Q: A tyrosine on one strand of the target sits among the light-chain loops of an antibody Fv. The target is a DUF493 domain-containing protein from Cyclobacteriaceae, possibly just one domain of it.

Target sequence: MMKKEFNKAAFKEKLDEQTSFPALYMFKFIVPSGKEDEVRGLLPKHEVVFKESAKGTYVSATIKAMMRDSQSIIEVYERASKIEGIISL

Starting Fv: VH: QVQLQQSGPRLVRPSQTLSLTCAISGDSNPTYVYFKSWIRQSPSRGLEWLGRTVVALLGNDDYAVSVKSRITVNPDTSRNQFTLQLNSVTPEDTALYYCARSGLSIETLETTAMYWGQGTLVTVSS VL: QSALTQPASVSGSPGQSITISCTGTSSVIGGNNLVSWYQQHPDKAPKVLLYEDDKRASGVSSRFSGSKSGNTASLTISGLQAEDQADYHCSSDVNLRFIVFGGGTKLTVL

This is the structural model for those sequences.
Amino acid sequence: MMKKEFNKAAFKEKLDEQTSFPALYMFKFIVPSGKEDEVRGLLPKHEVVFKESAKGTYVSATIKAMMRDSQSIIEVYERASKIEGIISL
Amino acid sequence: QVQLQQSGPRLVRPSQTLSLTCAISGDSNPTYVYFKSWIRQSPSRGLEWLGRTVVALLGNDDYAVSVKSRITVNPDTSRNQFTLQLNSVTPEDTALYYCARSGLSIETLETTAMYWGQGTLVTVSS
Amino acid sequence: QSALTQPASVSGSPGQSITISCTGTSSVIGGNNLVSWYQQHPDKAPKVLLYEDDKRASGVSSRFSGSKSGNTASLTISGLQAEDQADYHCSSDVNLRFIVFGGGTKLTVL
């Protein structure tokens, strides 16, 4: 499976320009049903709010977390990218 | 109403790169995630999905195993377009090429129907 | 050698109902995978009929219906009309990552 390179430097720069850390950050993901525990593992001490599609095929996941810096946000996205079928919003 | 309009060359030489562009006009709803795909059709193989890109903060592009070593699908959000690049073509890549878009509602997680471009017949020959 | 198997051809008379099947492995068509159906007339792009297994696309006649049971999806066309003569394709969306098409079915209305 070929993956596009995530431009971490550009994204980090944008976060640093727009945000004073520490800051509350909202992660939003869409995953196939059955991936909920993998999503919980991204930030284990934080509540994840899940919503299922009508047929139960997909779920959205929302995590609000106080993030220390832009690098910590990027690390969450890097771990998230390993979850099969994930879309990070 | 969304419309997909294709452009690109209709004749490509073997070993060269096939490049096609798909322009999208009509509705664009920020509460949706859109998947932008290329599909081809030939008498011998029928409809063959080649790959797609998703325009999101992160999302993997996915490609069919048969072409994954040679293909890239690139978004161009500033022009509301996306492209197919297929390297090192042979006569077996001769086909009618389609772009297509489907979507997923962030709010309801329901998918949309897939809307197709008009098709571009690409011939690969000397 | 499509990962989704459709009959190569089916036929029916005006007014009849026909069903076109689309079968694959559990990993291709089962579970979280969503099936779509497309109608294609000669020299035209495919047109979506159904998506998410059984949802009719906007403007599609209620004569077209879909279902999925186990690893087989079905398109049923009731009240066959001459204009229904076309190629019909199924597809499965595998975990929002890959789309697999069936080999297609030529419907002849006799």

How do the two meet?

A: Every structure and binding effect here is predicted by computation, not measured. Binder residues carry HC or LC, for heavy or light chain, and unlabelled residues are the target's. Numbering is sequential along each chain.

That tyrosine, Tyr58, lies against LC Leu34 and LC Leu96. In CDR-H2, HC Leu57 and HC Leu58 cover Phe6, Phe11, Tyr77 and Leu89. CDR-H1 meets Ile87, and CDR-H3 reaches Ile30.

Q: LC Asn32, in CDR-L1, rests against Thr57. What does N32Y do?

A: Predicted affinity holds level. The ring contacts Ser33, Lys55, Gly56 and Thr57, and the backbone hydrogen-bonds to Thr57. Covering this polar loop apparently earns little, and the start remains the running best.

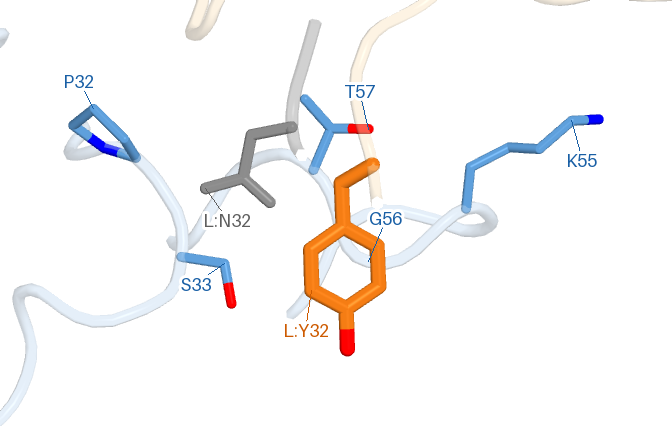
LC N32Y beside Ser33, Lys55 and Thr57, with the old side chain gray, the new one orange and target residues blue. In every panel, a dashed line is a polar contact in that particular model; a bond that most other predictions lack is treated as absent in the text.

Q: LC Arg97, in CDR-L3, touches Gly85 and forms a salt bridge with Glu84. How does R97S fare?

A: It ranks higher and becomes the running best. Serine hydrogen-bonds to the Gly85 backbone, while LC Leu96 gains contact with Pro32 and Gly85. The salt bridge seems dispensable, and a smaller residue may let this version of the loop settle closer.

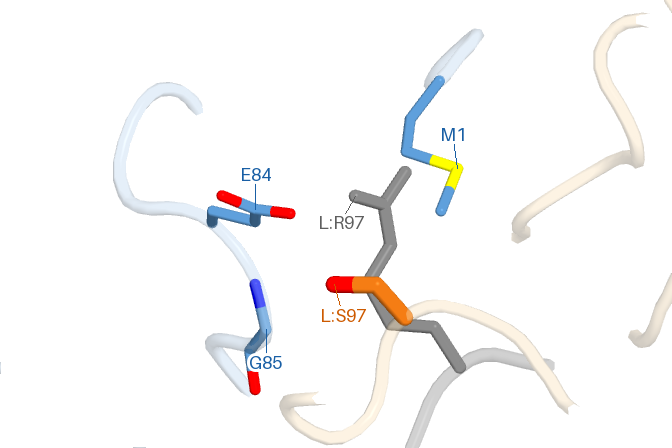
LC R97S near Glu84 and Gly85.

Q: LC Glu52, in CDR-L2, hydrogen-bonds through its backbone to Lys55. What about E52D?

A: The substitution is predicted to be harmless, but is not kept. The bond survives, presumably because it does not depend on side-chain length.

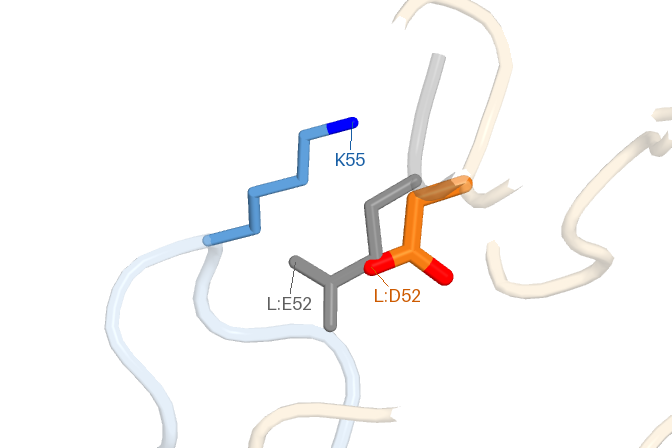
LC E52D beside Lys55.

Q: HC Ile106, in CDR-H3, leans on Leu89. What happens with I106D?

A: The mutant ranks alongside the running best and is set aside. Aspartate gives up Leu89 and makes a backbone hydrogen bond to Lys28, so a polar contact may offset the lost hydrophobic one.

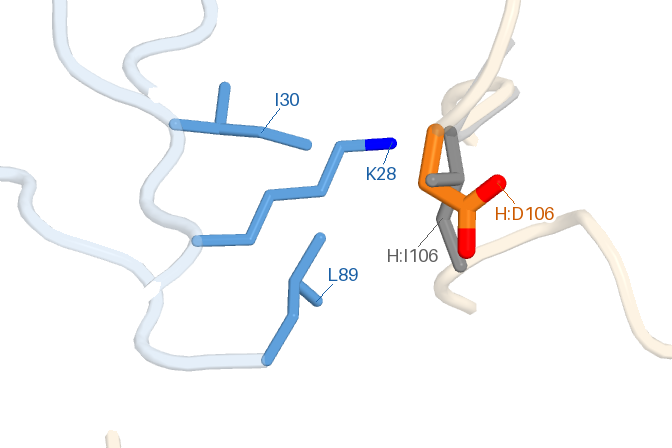
HC I106D with Lys28, Ile30 and Leu89.

Q: Nearby, HC Leu104 touches Ile30 and Tyr58. And L104V?

A: Predicted affinity hardly moves, so leucine stays. Valine holds Tyr58 but no longer reaches Ile30. Gains elsewhere, including HC Val33 against Leu89, may balance that loss and the lost hydrogen bonds to Lys51 and Lys55.

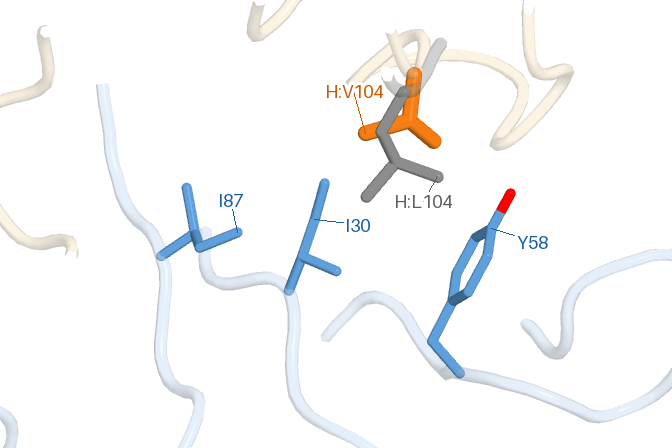
HC L104V among Ile30, Tyr58 and Ile87.

Q: HC Gly59, in CDR-H2, only grazes Lys4. What does G59A change?

A: The predicted effect is neutral, and alanine is not adopted. It just brushes Lys4 and Ile86. Its neighbours pick up Met1 and Met2 while contacts with Tyr58 and Gly85 are lost elsewhere, perhaps an even trade.

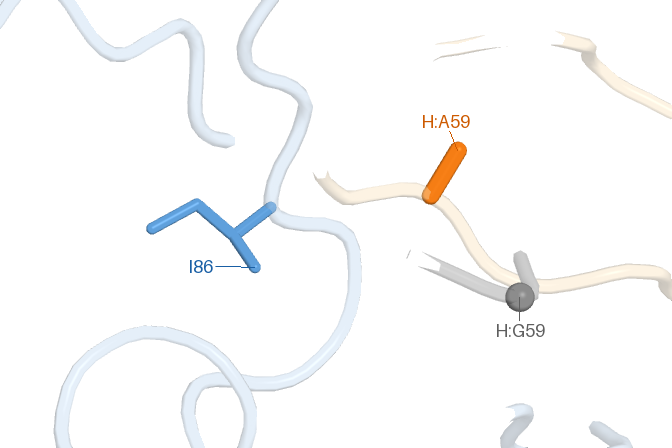
HC G59A near Ile86, with the old binder laid onto the new pose.

Q: LC Asn95, in CDR-L3, lies against Pro32. How does N95S compare?

A: It ties in the prediction and is left out. Serine also meets Pro32, so either small polar residue seems to serve. LC Ser97 loses its bond to Gly85 without evident cost.

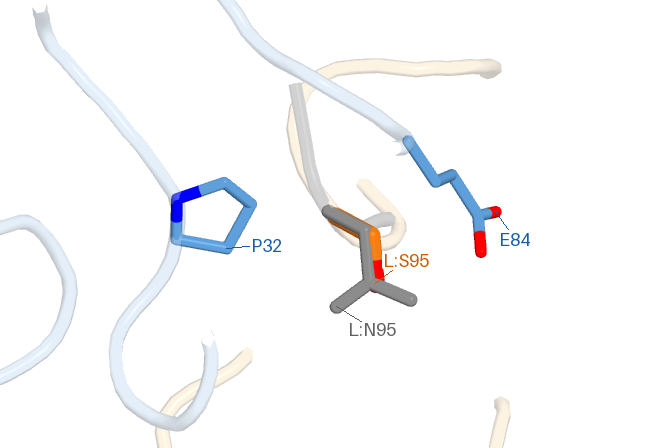
LC N95S with Pro32 and Glu84.

Q: In the same loop, LC Asp93 skims Tyr58, and LC Leu96 contacts Pro32, Tyr58 and Gly85. What of D93L/L96G?

A: The pair comes out ahead in the prediction and joins LC R97S in the running best. LC Leu93 sits against Tyr58, and the LC Gly96 backbone hydrogen-bonds to it. LC Asp53 gains a salt bridge with Lys55, while LC Leu34 trades Tyr58 for Lys55. Leucine plausibly suits the aromatic ring better than a carboxylate, and glycine may let the backbone approach, but neither substitution can be credited alone.

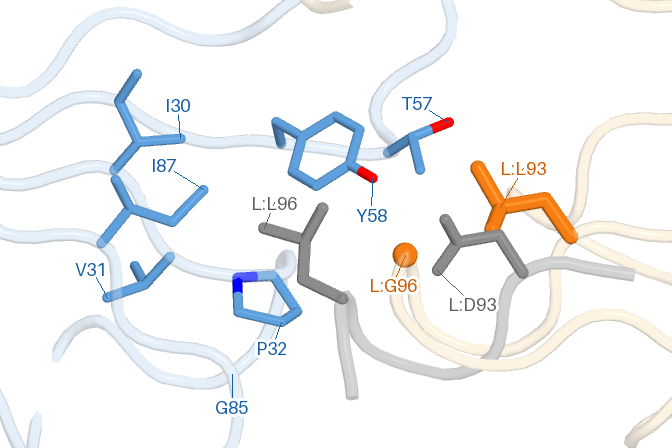
LC D93L/L96G around Pro32, Tyr58 and Gly85.

Q: With LC Leu93 now against Tyr58, what does L93W do?

A: Predicted affinity falls, so leucine is retained. Tryptophan still contacts Tyr58, but LC Glu52 loses its backbone bond to Lys55. The bulky ring may disturb the fit of the neighbouring loops.

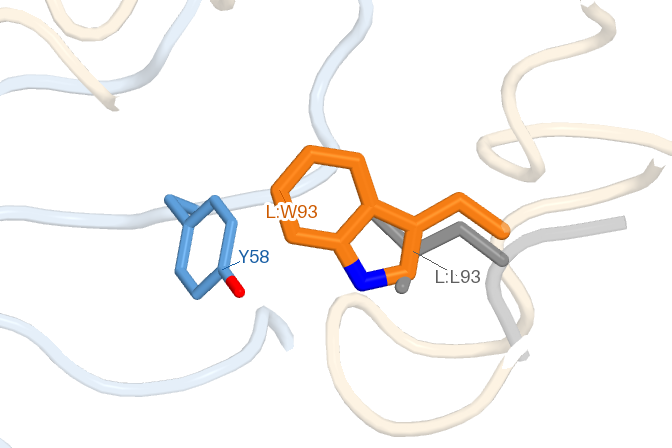
LC L93W beside Tyr58.

Q: HC Glu107, in CDR-H3, makes a backbone hydrogen bond to Lys51. What follows from E107D?

A: The ranking is essentially unchanged, and glutamate stays. Aspartate preserves both the charge and the bond, which probably explains the tie.

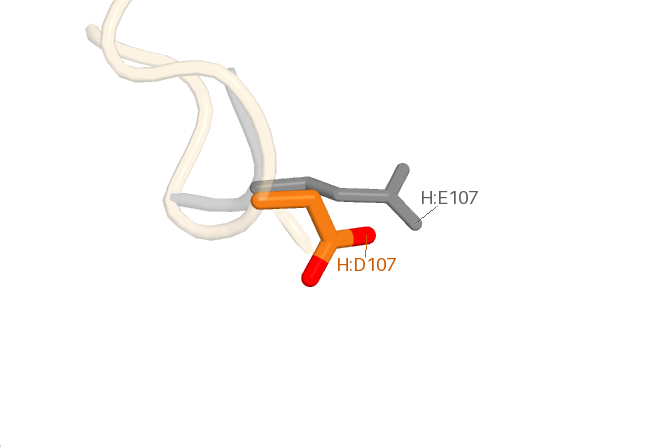
HC E107D, with no target residue close enough to draw.

Q: LC Asp53, in CDR-L2, has that salt bridge with Lys55. How does D53T do?

A: It is predicted to be harmless, though not carried forward. Threonine has no lasting contact with the target. The bridge may be worth little, or new contacts from HC Leu58 to Phe29 and Ala80 may compensate.

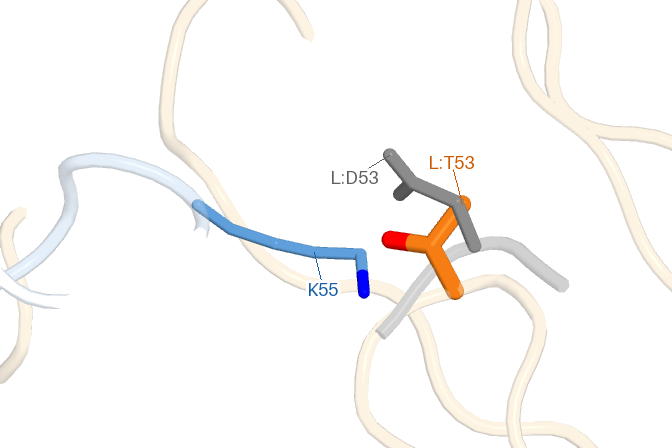
LC D53T near Lys55.

Q: Back at HC Ile106, against Leu89, what about I106V?

A: This mutant draws level in the prediction, and isoleucine remains. Valine touches both Leu89 and Ile30, while LC Leu93 slips off Tyr58. With aspartate also tolerated, the position looks undemanding.

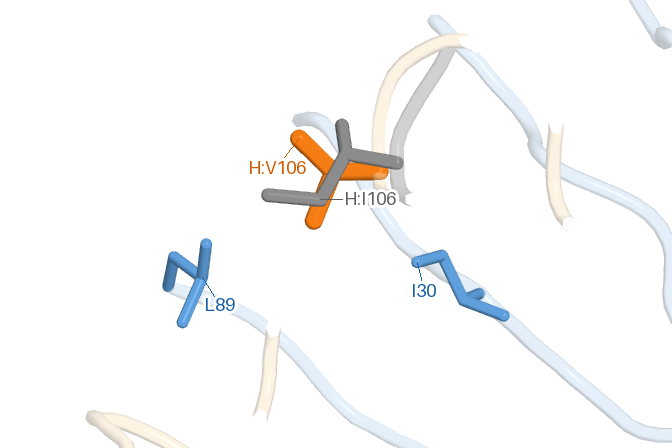
HC I106V with Ile30 and Leu89.

Q: HC Gly59 now lightly brushes Lys4, Ile86 and Ile87. What does G59R bring?

A: Predicted affinity rises, making this the running best. Arginine itself only grazes Lys3. HC Asn60 gains a hydrogen bond to the Ile86 backbone, but HC Leu58 loses Ser81 and its backbone bond with Ser88, and HC Asp62 approaches the like-charged Glu84. The loop may be rearranging, though these mixed contacts do not explain the gain.

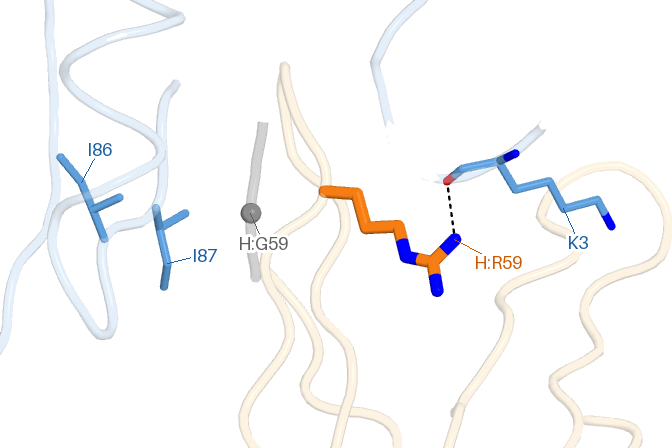
HC G59R with Lys3, Ile86 and Ile87.

Q: HC Val55, in CDR-H2, has no stable target contact, and LC Ser97 now just skims Pro32. What about HC V55A/LC S97R?

A: Together they leave predicted affinity about where it is, and neither is kept. Alanine stays clear of the target, while arginine contacts Pro32 and Gly85 and restores the Glu84 salt bridge. Serine's earlier advantage may depend on the surrounding loop, or the alanine may mask a difference.

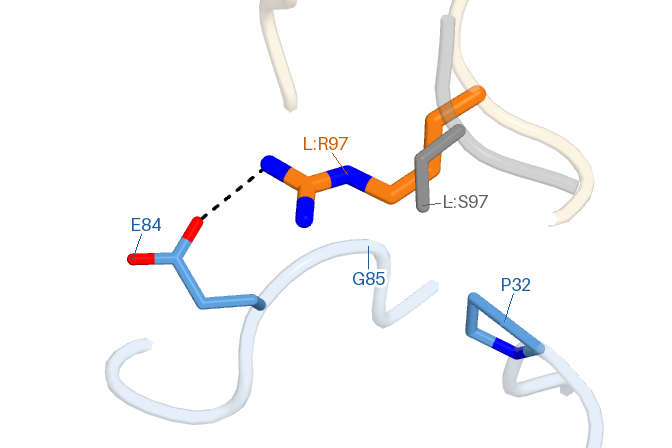
LC S97R beside Pro32, Glu84 and Gly85.

Q: HC Phe35, in CDR-H1, rests on Ile87, and LC Glu52 has its backbone bond to Lys55. How does HC F35Y/LC E52Y rank?

A: About the same as the running best, which stands. HC Tyr35 only brushes Tyr58 and Ile87, and LC Tyr52 lies against Lys55 without the hydrogen bond. The two effects could each be small or could cancel.

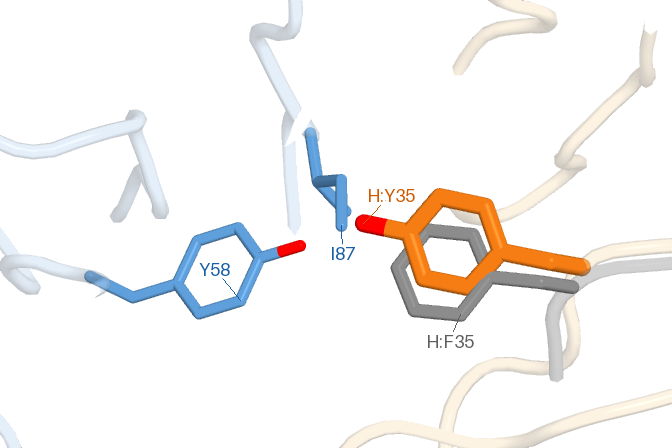
HC F35Y near Tyr58 and Ile87.

Q: HC Arg59 has only its glancing contact with Lys3. What happens with R59P?

A: The predicted effect is neutral, so arginine stays. Proline meets Lys4, which also forms a salt bridge with HC Asp61, and HC Leu57 replaces HC Leu58 against Ser88. Since proline matches arginine, positive charge seems unnecessary here.

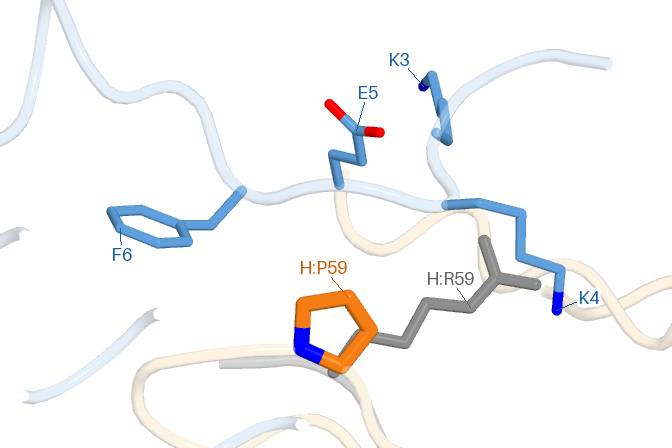
HC R59P with Lys3, Lys4 and Phe6.

Q: LC Asn32 now touches Gly56, hydrogen-bonds to that residue's backbone, and bonds through its own backbone to Thr57. What does N32K do?

A: It comes out even in the prediction and is passed over. Lysine keeps the Gly56 contact and the Thr57 bond, swapping the Gly56 hydrogen bond for one to Ser33 and a salt bridge with the target's Glu52. The cost of shedding water may offset these polar gains.

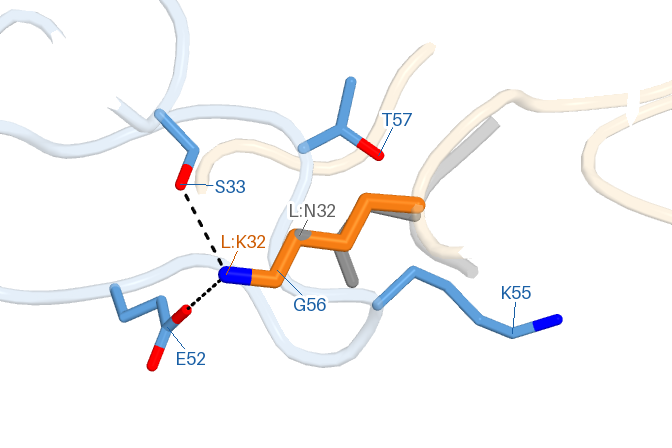
LC N32K among the target's Ser33, Glu52, Gly56 and Thr57.

Q: And N32D, replacing that same LC asparagine beside Gly56 and Thr57?

A: Predicted affinity is steady, and asparagine remains. Aspartate loses the hydrogen bond to Gly56 but still touches it and bonds to Thr57. That backbone bond, shared by every substitution here, may explain the tolerance.

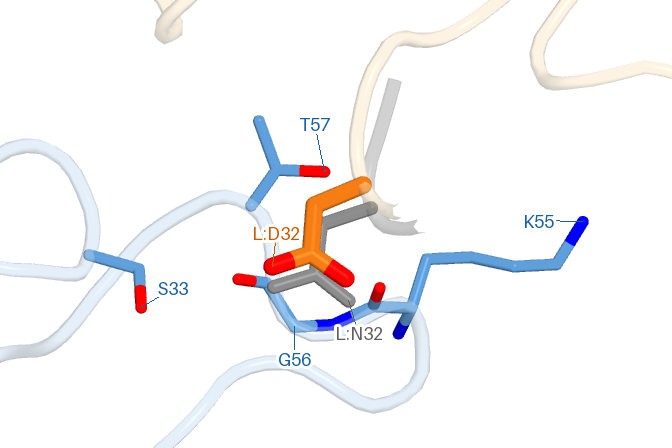
LC N32D near Ser33, Gly56 and Thr57.

Q: Which design is best overall?

A: The one carrying HC G59R and LC D93L/L96G/R97S, which ranks far above the start in predicted affinity.

Its sequence: VH: QVQLQQSGPRLVRPSQTLSLTCAISGDSNPTYVYFKSWIRQSPSRGLEWLGRTVVALLRNDDYAVSVKSRITVNPDTSRNQFTLQLNSVTPEDTALYYCARSGLSIETLETTAMYWGQGTLVTVSS VL: QSALTQPASVSGSPGQSITISCTGTSSVIGGNNLVSWYQQHPDKAPKVLLYEDDKRASGVSSRFSGSKSGNTASLTISGLQAEDQADYHCSSLVNGSFIVFGGGTKLTVL

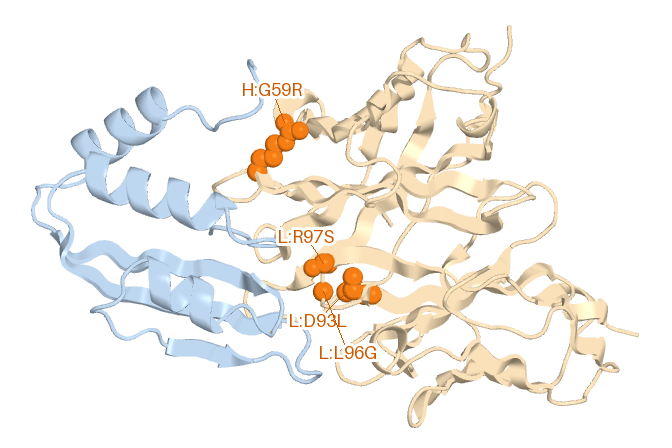
The whole final complex, with the target pale blue, the binder pale orange and side chains that differ from the start as orange spheres.

Q: What does this target want from a binder?

A: The predictions favor hydrophobic contacts supported by backbone hydrogen bonds. HC Leu57 and HC Leu58 cover the aromatic patch of Phe6, Phe11 and Tyr77. HC Val33, HC Phe35 and HC Val54 surround Ile87, while HC Leu104 and HC Leu109 meet Ile30 and Tyr58. Most of these are never varied, so their importance is inferred from the modelled structure.

Around Tyr58, the favored combination is leucine at LC 93 with glycine at LC 96, and a small serine suffices at LC 97. At HC 59, arginine ranks above glycine and proline matches arginine, whereas alanine shows no gain in an earlier background. LC 32, LC 52 and HC 107 bond largely through their backbones and accept the side chains tried, as does HC 106.

The predictions argue against tryptophan at LC 93, and against counting on salt bridges to the target's Glu52, Lys55 or Glu84, none of which brings a clear computed advantage.